# Fitting a minibinder to a bacterial deaminase-reductase domain

A single histidine, set among aspartates on a helix, marked our site on the target, a bacterial protein containing a bifunctional deaminase-reductase C-terminal domain.

Here is the target: MKPHVICHMMSPLDGQLVVDQWSPSTGGSSDDLVAEYDRVHDELECDAWIAGRAVGEEFADGEPHPPSDPGEVQRPVHVARAGADDYAILIDEGGKLHWSGPETYGAPIIMVLGRDVGDAHLAELAADGISYIVADGETIDLAEVLDTLGKHFGIKRLLLEGGGRTNGTFFKAGLVDEVSVLIFPAIGGRSNSPTLFEAGDDGLADHVRLSMSANEMRRNGVVHLRYAVSYA

And here is the starting minibinder, 84 residues long: MLEEVREELEEAREEMEEGEPRRGFRRLERFLKRNLGIDVNNFDEDFDELIDDDEENRELYRIIKEEVKKYFRQLRIYIIRRAD

This is the structural model for those sequences.
């Protein structure tokens, strides 16, 4: 029932996120990086991708437009589009993102919202043709969100693509099943730069174990590593 | 039509390489709307209707849909990974 979660990331040798800060690489241009990451994305055969509000802010393209008469809204789940083969799932606890349509870059949207998001916002999303899941506790329980995604949307394989804090949150909750990382022949090397996995002061030392399931030399000196994840 | 879409996708990818990913997207958006009646904000449903309505060109439109979706995914990756 719960989707299989694959954390899929690209990285220089030293785990730094910001591609513009990487050393020059024999792994090719920036479009070569995107193309190789995308080829592996296809190989992973995921039904959806999930990201936090910061990513959602890069894509949200609307202004607030709640309907004048919202009528009856569904809680805790509204399914606007069932059976899609590609969903964009965005965590927005405060209900602050607004959209000009039901899809973002060709992917039907599912919004994951905090308990206190009002009916006007839910009605706005529903009128836009956007699905949503409303949390029932003070914080969003990602395990419950995943169960809902499997049950109501049929999502079986879910791609977790960062950033580092979102990745860290999923690991701390014990919700990542696999890691798929492309190591590029580059070094970030910056102090205080964002990294692939940011799990707070305690880190993951006593919590997460990785067991290698695959390794592959790919084009342009890129190494693709896959790990199964288990928890203590 | 396939060749025309592929030319537009190549132009959009070149814009991405030149650091203008949103400009490339907007060019492709206008092309799809004008030539296929596809609204990128309703992409899946509009394309599925196009595929269902045109038996003669159904497989061609499926190929086009997949190639455009691949570009959309690459654009998403580009934007996310280059943001501070």
């Amino acid at each position: 029932m719960k989707p299989h979660v694959i954390c899929h990331m690209m990285s220089p040798l030293d785990g730094q996120l910001v591609v513009d800060q990487w050393s020059p690489s024999t792994g090719g241009s920036s479009d070569d990086l995107v193309a190789e990451y995308d080829r592996v994305h296809d190989e992973l055969e995921c039904d959806a991708w999930i990201a936090g509000r910061a990513v959602g802010e890069e894509f949200a393209d609307g202004e607030p437009h709640p309907p004048s008469d919202p009528g009856e809204v569904q809680r805790p789940v509204h399914v606007a589009r069932a059976g899609a083969d590609d969903y964009a799932i965005l965590i927005d606890e405060g209900g602050k993102l607004h959209w000009s349509g039901p899809e973002t870059y060709g992917a039907p949207i599912i919004m994951v919202l905090g308990r206190d998001v009002g009916d006007a916002h839910l009605a706005e999303l529903a009128a836009d043709g956007i699905s949503y899941i409303v949390a029932d506790g003070e914080t969003i329980d990602l395990a419950e969100v995943l169960d809902t995604l499997g049950k109501h949307f049929g999502i079986k394989r879910l791609l977790l693509e960062g950033g580092g804090r979102t990745n860290g949150t999923f690991f701390k909750a014990g919700l990542v099943d696999e890691v798929s990382v492309l190591i590029f022949p580059a070094i970030g090397g910056r102090s205080n730069s964002p990294t692939l996995f940011e799990a707070g002061d305690d880190g993951l030392a006593d919590h997460v174990r990785l067991s290698m399931s695959a390794n592959e030399m790919r084009r342009n000196g890129v190494v693709h590593l896959r790990y199964a994840v288990s928890y203590a | 039509m396939l060749e025309e879409v592929r030319e537009e996708l190549e132009e959009a990818r070149e814009e991405m390489e030149e650091g203008e990913p949103r400009r490339g997207f907007r060019r492709l958006e206008r092309f799809l709307k004008r030539n296929l009646g596809i609204d990128v904000n309703n992409f899946d449903e509009d394309f599925d209707e196009l595929i269902d309505d045109d038996e003669e060109n159904r497989e061609l439109y499926r190929i086009i849909k997949e190639e455009v979706k691949k570009y959309f995914r690459q654009l998403r990756i580009y934007i996310i990974r280059r943001a501070d």

Every structure and binding effect you will hear about was computed, so however believable, none is a measurement. Each design made substitutions in the binder and was compared with the parent sequence, meaning the best one so far.

## 1. F43M/E45D/F72M

We begin with the binder's Phe43 and Glu45, in helix 3, and Phe72, in helix 4. Both rings touched the target's Gly106, Phe72 also met Tyr105, and Glu45 paired with the target's Arg81.

The predicted effect on affinity was detrimental. The pose shifted: Met43 kept the old contacts, Met72 reached the target's Phe59, Thr104 and Tyr105, and Asp45 lost its partner. Perhaps the shorter acid fell short, though any of the three could have been responsible.

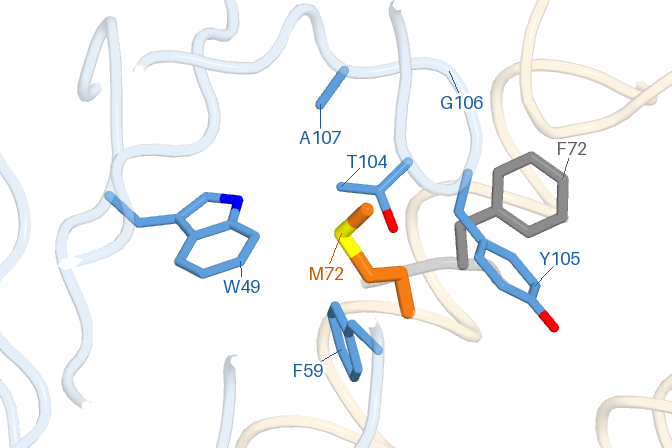
F72M near Phe59, Tyr105 and Gly106, with the old side chain gray, the new one orange and target residues blue. Here and below, any dashes link polar atoms that lie close in one sampled model; the text follows the consensus of the predictions, so the two can differ.

## 2. F43H/F72Y

Next, the same two rings beside the target's Gly106 became more polar. Phe43 had also made a backbone hydrogen bond to the target's Glu103.

The computed effect on binding was strongly negative. No reliable pose emerged, so we can only guess that one or both positions needed a nonpolar ring.

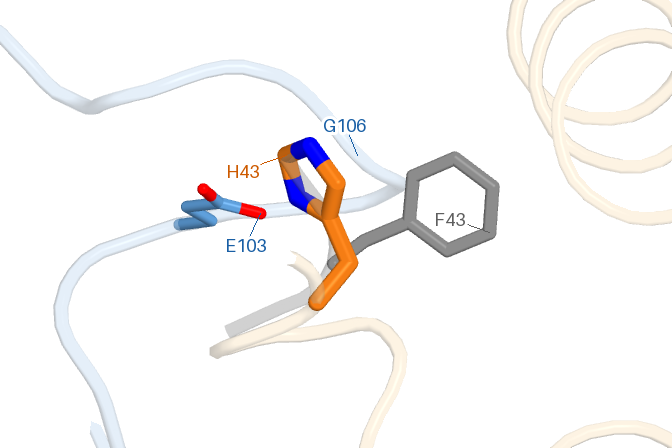
F43H with the target's Glu103 and Gly106.

## 3. E17P/K70Y

The binder's Glu17, in helix 1, lay against the target's like-charged Asp31. Lys70, in helix 4, formed salt bridges with the target's Asp38 and Asp42.

When E17P/K70Y entered the parent sequence, predicted binding was essentially unchanged, and the parent stayed. The pose moved, and neither new residue held a lasting contact. Relieved repulsion may have offset the lost bridges.

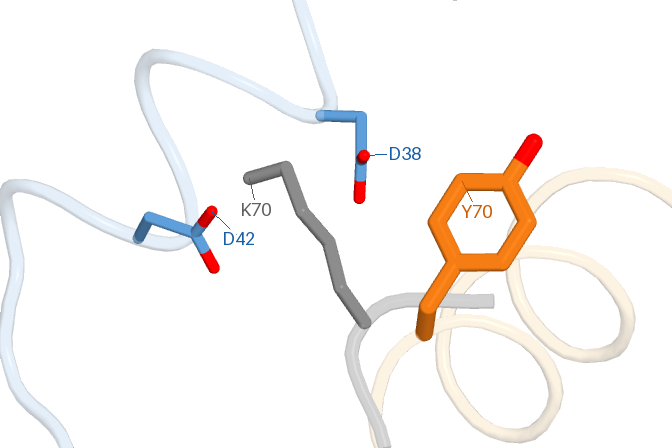
K70Y with the target's Asp38 and Asp42.

## 4. K70S/R73A

Lys70 shared those aspartates with the binder's Arg73, which also leaned against the target's His41 and hydrogen-bonded to it.

The expected effect on affinity was severely detrimental. Ser70 hydrogen-bonded to Asp38, while Ala73 only grazed it. Since design 3 had tolerated losing the lysine, the likelier cause was losing Arg73, or both charges together.

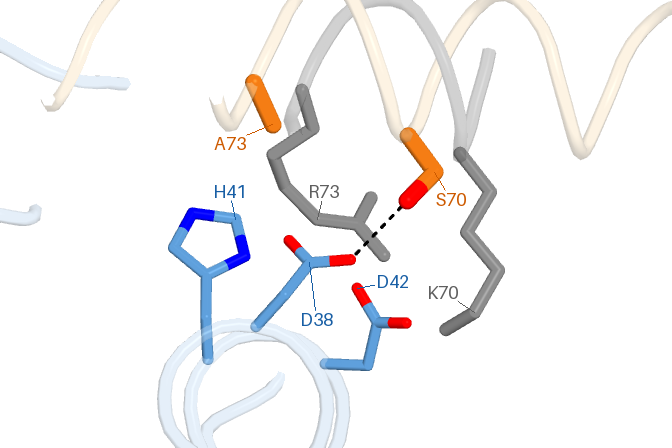
R73A and K70S with the target's Asp38, His41 and Asp42.

## 5. F25Y/K70R

Here the binder's Phe25, which rested on the target's Tyr105 from helix 2, gained a hydroxyl. Lys70, facing the aspartates, became arginine.

The modelled effect on binding was positive, and this became the parent sequence. Tyr25 and Arg70 kept their predecessors' partners, so the contacts hardly explained the gain. Arginine's broad charged group might suit neighboring carboxylates, but neither substitution was tested alone.

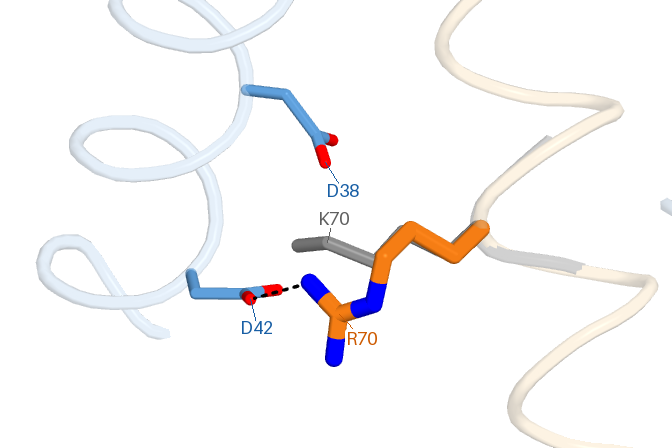
K70R with the target's Asp38 and Asp42.

## 6. N41S/R76Y/R81M

The binder's loop residue Asn41 bonded backbone to backbone with the target's Glu103. In helix 4, Arg76 lay against the target's Trp49 and Phe59, hydrogen-bonded to His41 and paired with Glu161. The binder's Arg81 touched the target's Met10 and Val19.

With these substitutions, predicted binding weakened. Tyr76 kept the same neighbors but traded the salt bridge for a hydrogen bond, Ser41 made only glancing contact, and Met81 added the target's Val34. The lost charge pairing or backbone bond could have outweighed the extra packing.

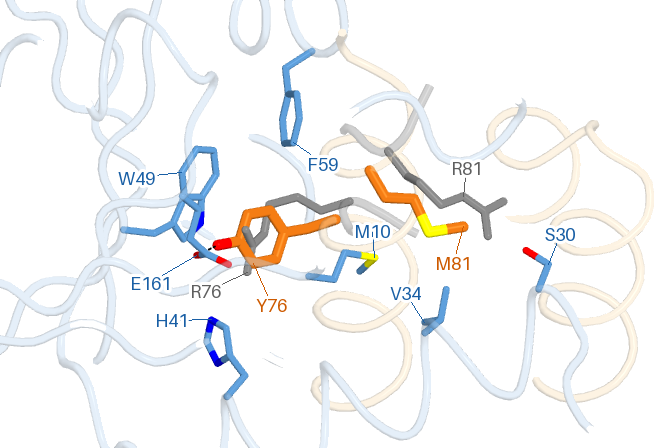
R81M and R76Y with target residues including Met10, Val34, Trp49 and Glu161.

## 7. R76L/Y78H

Now the binder's Arg76, partner of the target's Glu161, became leucine. Nearby Tyr78, which only brushed the target's Ser30 and Val34, became histidine.

The predicted effect on affinity was sharply detrimental, and no trustworthy pose was found. Given how little Tyr78 touched, suspicion fell on Leu76, which could offer Glu161 neither a charge nor a side-chain hydrogen bond.

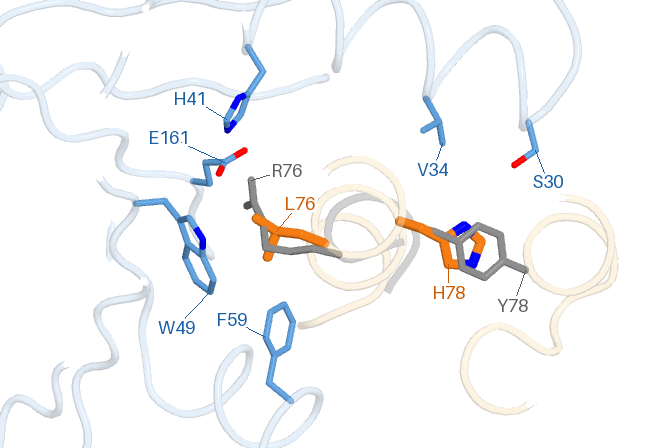
R76L and Y78H with target residues including Val34, Trp49, Phe59 and Glu161.

## 8. R73Y

This design changed only the binder's Arg73, which engaged the target's Asp38, His41 and Asp42.

The computed effect on binding was strongly negative. Tyr73 still rested against His41, but the hydrogen bond and salt bridges vanished, and the binder's Gln74 let go of Asp38. Together with the alanine in design 4, this suggested that bulk could not replace positive charge here.

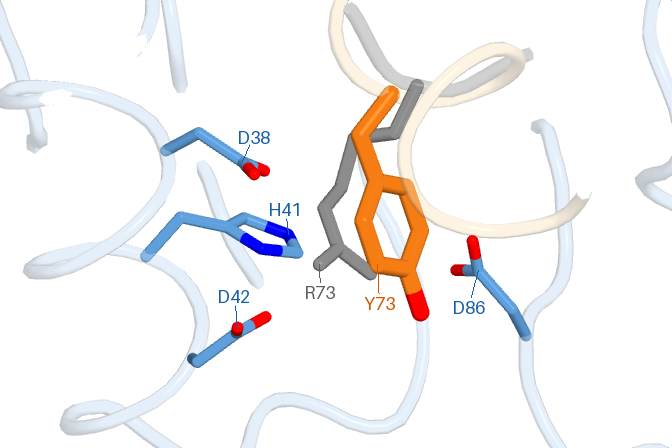
R73Y with the target's Asp38, His41 and Asp42.

## 9. R81Q

We return to the binder's Arg81, at the end of helix 4 beside the target's Met10 and Val19.

When R81Q was introduced, predicted binding improved, and it was carried forward. Gln81 nestled among the target's Met9, Met10 and Leu17, hydrogen-bonding to the backbone of Met10 and Leu17, while its own backbone bonded to Val19. A neutral amide probably suited this greasy spot lined with backbone polar groups, which the methionine in design 6 could not satisfy.

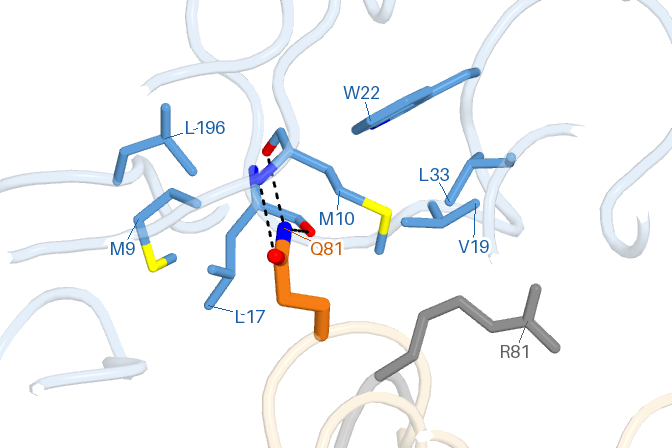
R81Q with target residues including Met9, Met10, Leu17 and Val19.

## 10. E17D/E29R

The binder's Glu17 still sat near the target's Asp31. Glu29, in helix 2, touched and hydrogen-bonded to the target's Tyr105.

The expected effect on affinity was detrimental. Asp17 found hydrogen bonds to the target's Ser30, but Arg29 left Tyr105 and merely skimmed Asp61. The binder's Tyr25 also lost hold of the target's Glu58, so helix 2 may have given up more than helix 1 gained.

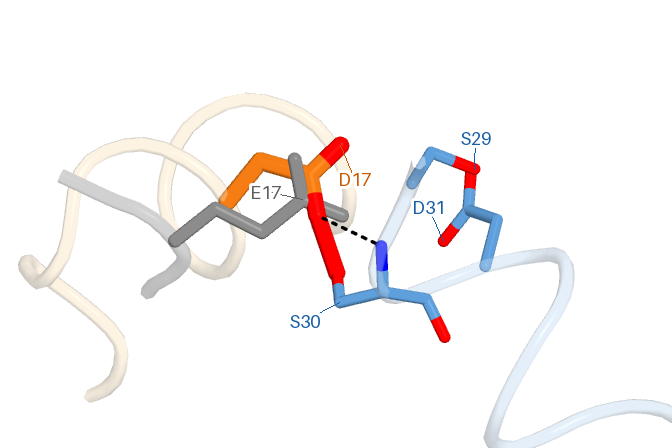
E17D with the target's Ser29, Ser30 and Asp31.

## 11. F43R/L75F

The binder's Phe43 now lay across the target's Tyr105 and Gly106, with its backbone bond to Glu103. Leu75, in helix 4, met the target's Phe59.

The modelled effect on binding was heavily negative. Arg43 scarcely reached Glu103, and Phe75 only brushed the target's Glu58 and Tyr105. A charge at 43 or extra bulk at 75 may have spoiled a close nonpolar fit.

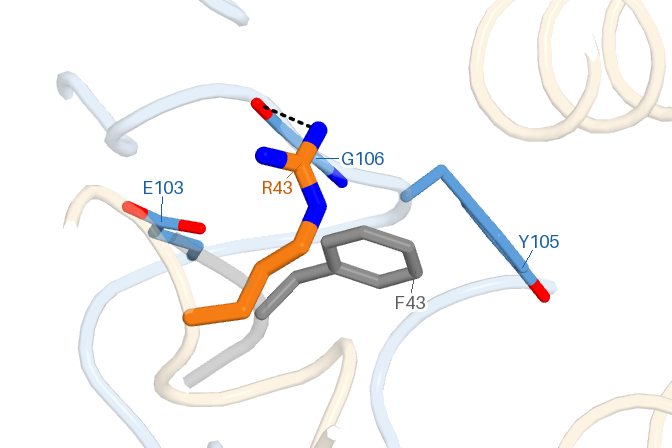
F43R with the target's Glu103, Tyr105 and Gly106.

## 12. D44S/K69H/D84N

The binder's Asp44, in helix 3, made a backbone bond to the target's Glu103 despite their like charges. Lys69, in helix 4, paired with the target's Asp86 and touched Gly106. The terminal Asp84 had no stable partner.

With these in the parent sequence, predicted binding improved, and all three were kept. Ser44 retained the backbone bond and added hydrogen bonds to Glu103 and the Gly106 backbone. His69 hydrogen-bonded to Asp86, and Asn84 stayed free. Replacing repulsion with hydrogen bonding was a plausible reason, though no substitution was isolated.

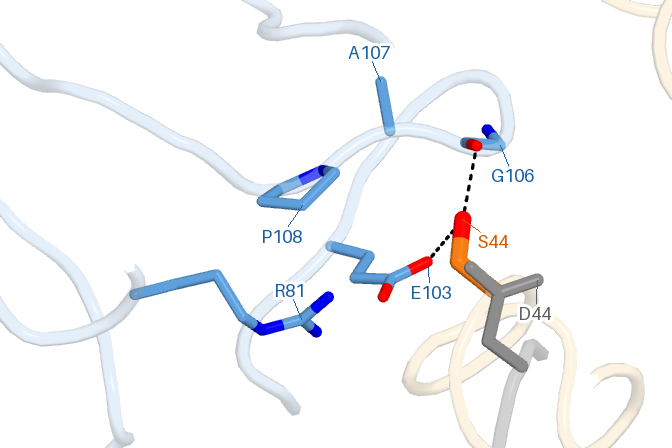
D44S with target residues including Glu103 and Gly106.

## 13. E45G/H69K

The binder's Glu45 formed a salt bridge with the target's Arg81, while His69 contacted the target's Asp86 and Gly106.

The predicted effect on affinity was detrimental. Gly45 held no contact, and the restored lysine only grazed Gly106, without regaining Asp86. Either loss could have mattered.

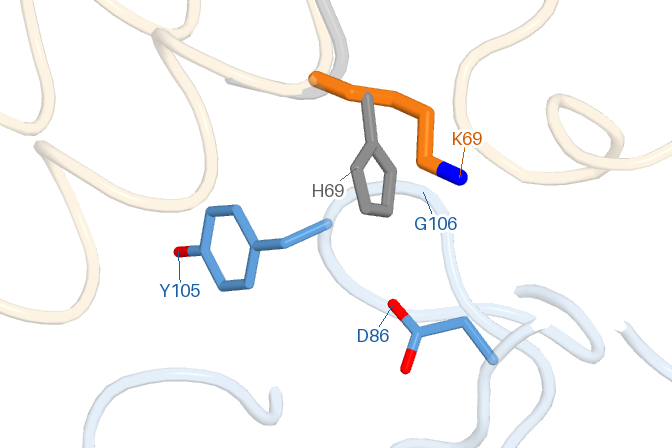
H69K with the target's Asp86, Tyr105 and Gly106.

## 14. Q74D/L75V/I77L

Along the binder's helix 4, Gln74 touched the target's Val34 and Asp38, Leu75 met Phe59 and Tyr105, and Ile77 met Tyr37 and Glu161.

The computed effect on binding was strongly negative. Asp74 put a like charge beside Asp38, Val75 lost Phe59, and Leu77 lost Glu161. Gln81 also gave up its hydrogen bonds to the Met10 and Leu17 backbone. Repulsion and looser packing may together have unseated the helix.

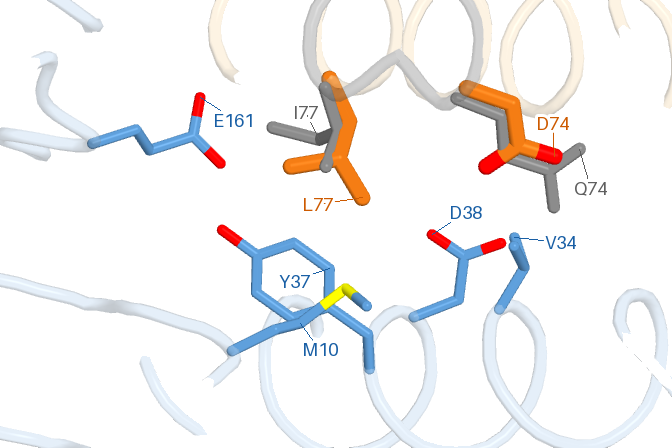
I77L and Q74D with target residues including Val34, Tyr37, Asp38 and Glu161.

## 15. E45G

Here the binder's Glu45, partner of the target's Arg81, changed on its own.

When E45G was introduced, predicted binding weakened. The salt bridge disappeared, as it had with aspartate in design 1, and glycine may also have loosened helix 3. This substitution could therefore account for the decline in design 13, leaving His69's contribution uncertain.

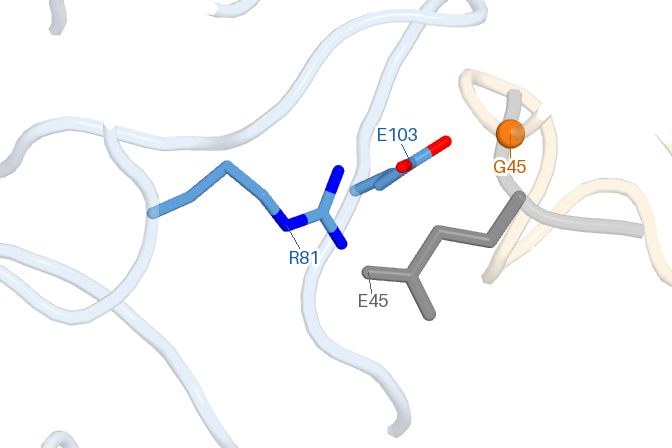
E45G with the target's Arg81 and Glu103.

## What this target wants

Design 12 was the best overall, carrying F25Y/D44S/K69H/K70R/R81Q/D84N. It was predicted to bind far better than the start, with a confidently modelled interface.

Its sequence was: MLEEVREELEEAREEMEEGEPRRGYRRLERFLKRNLGIDVNNFSEDFDELIDDDEENRELYRIIKEEVHRYFRQLRIYIIQRAN

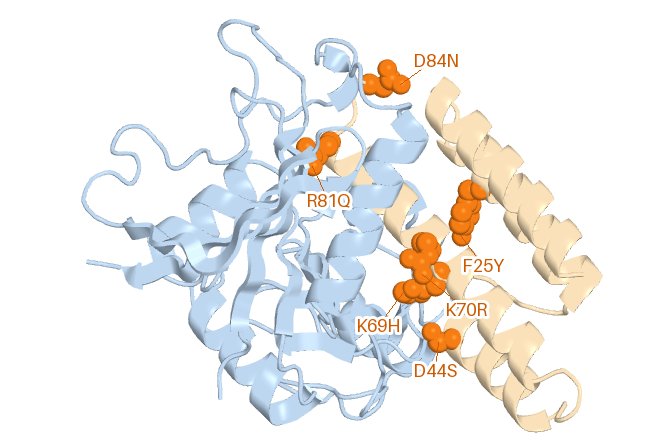
The final complex, with the target pale blue, the binder pale orange and side chains differing from the start as orange spheres.

Helix 4 carried most of the interface. The clearest predicted preferences were for binder Arg73 facing the target's Asp38, His41 and Asp42, Gln81 against the backbone near Met10 and Leu17, and Glu45 reaching the target's Arg81.

On less direct evidence, the predictions favored binder Arg76 opposite Glu161, arginine at 70, and a small, neutral hydrogen-bonding residue at 44. They also favored keeping the binder's Phe43, Phe72, Leu75 and Ile77 against the target's Gly106, Tyr105, Phe59 and Tyr37. They argued against removing the charge at 45, 73 or 76, placing acids beside the target's Asp38 or Glu103, and making those nonpolar contacts more polar or differently shaped.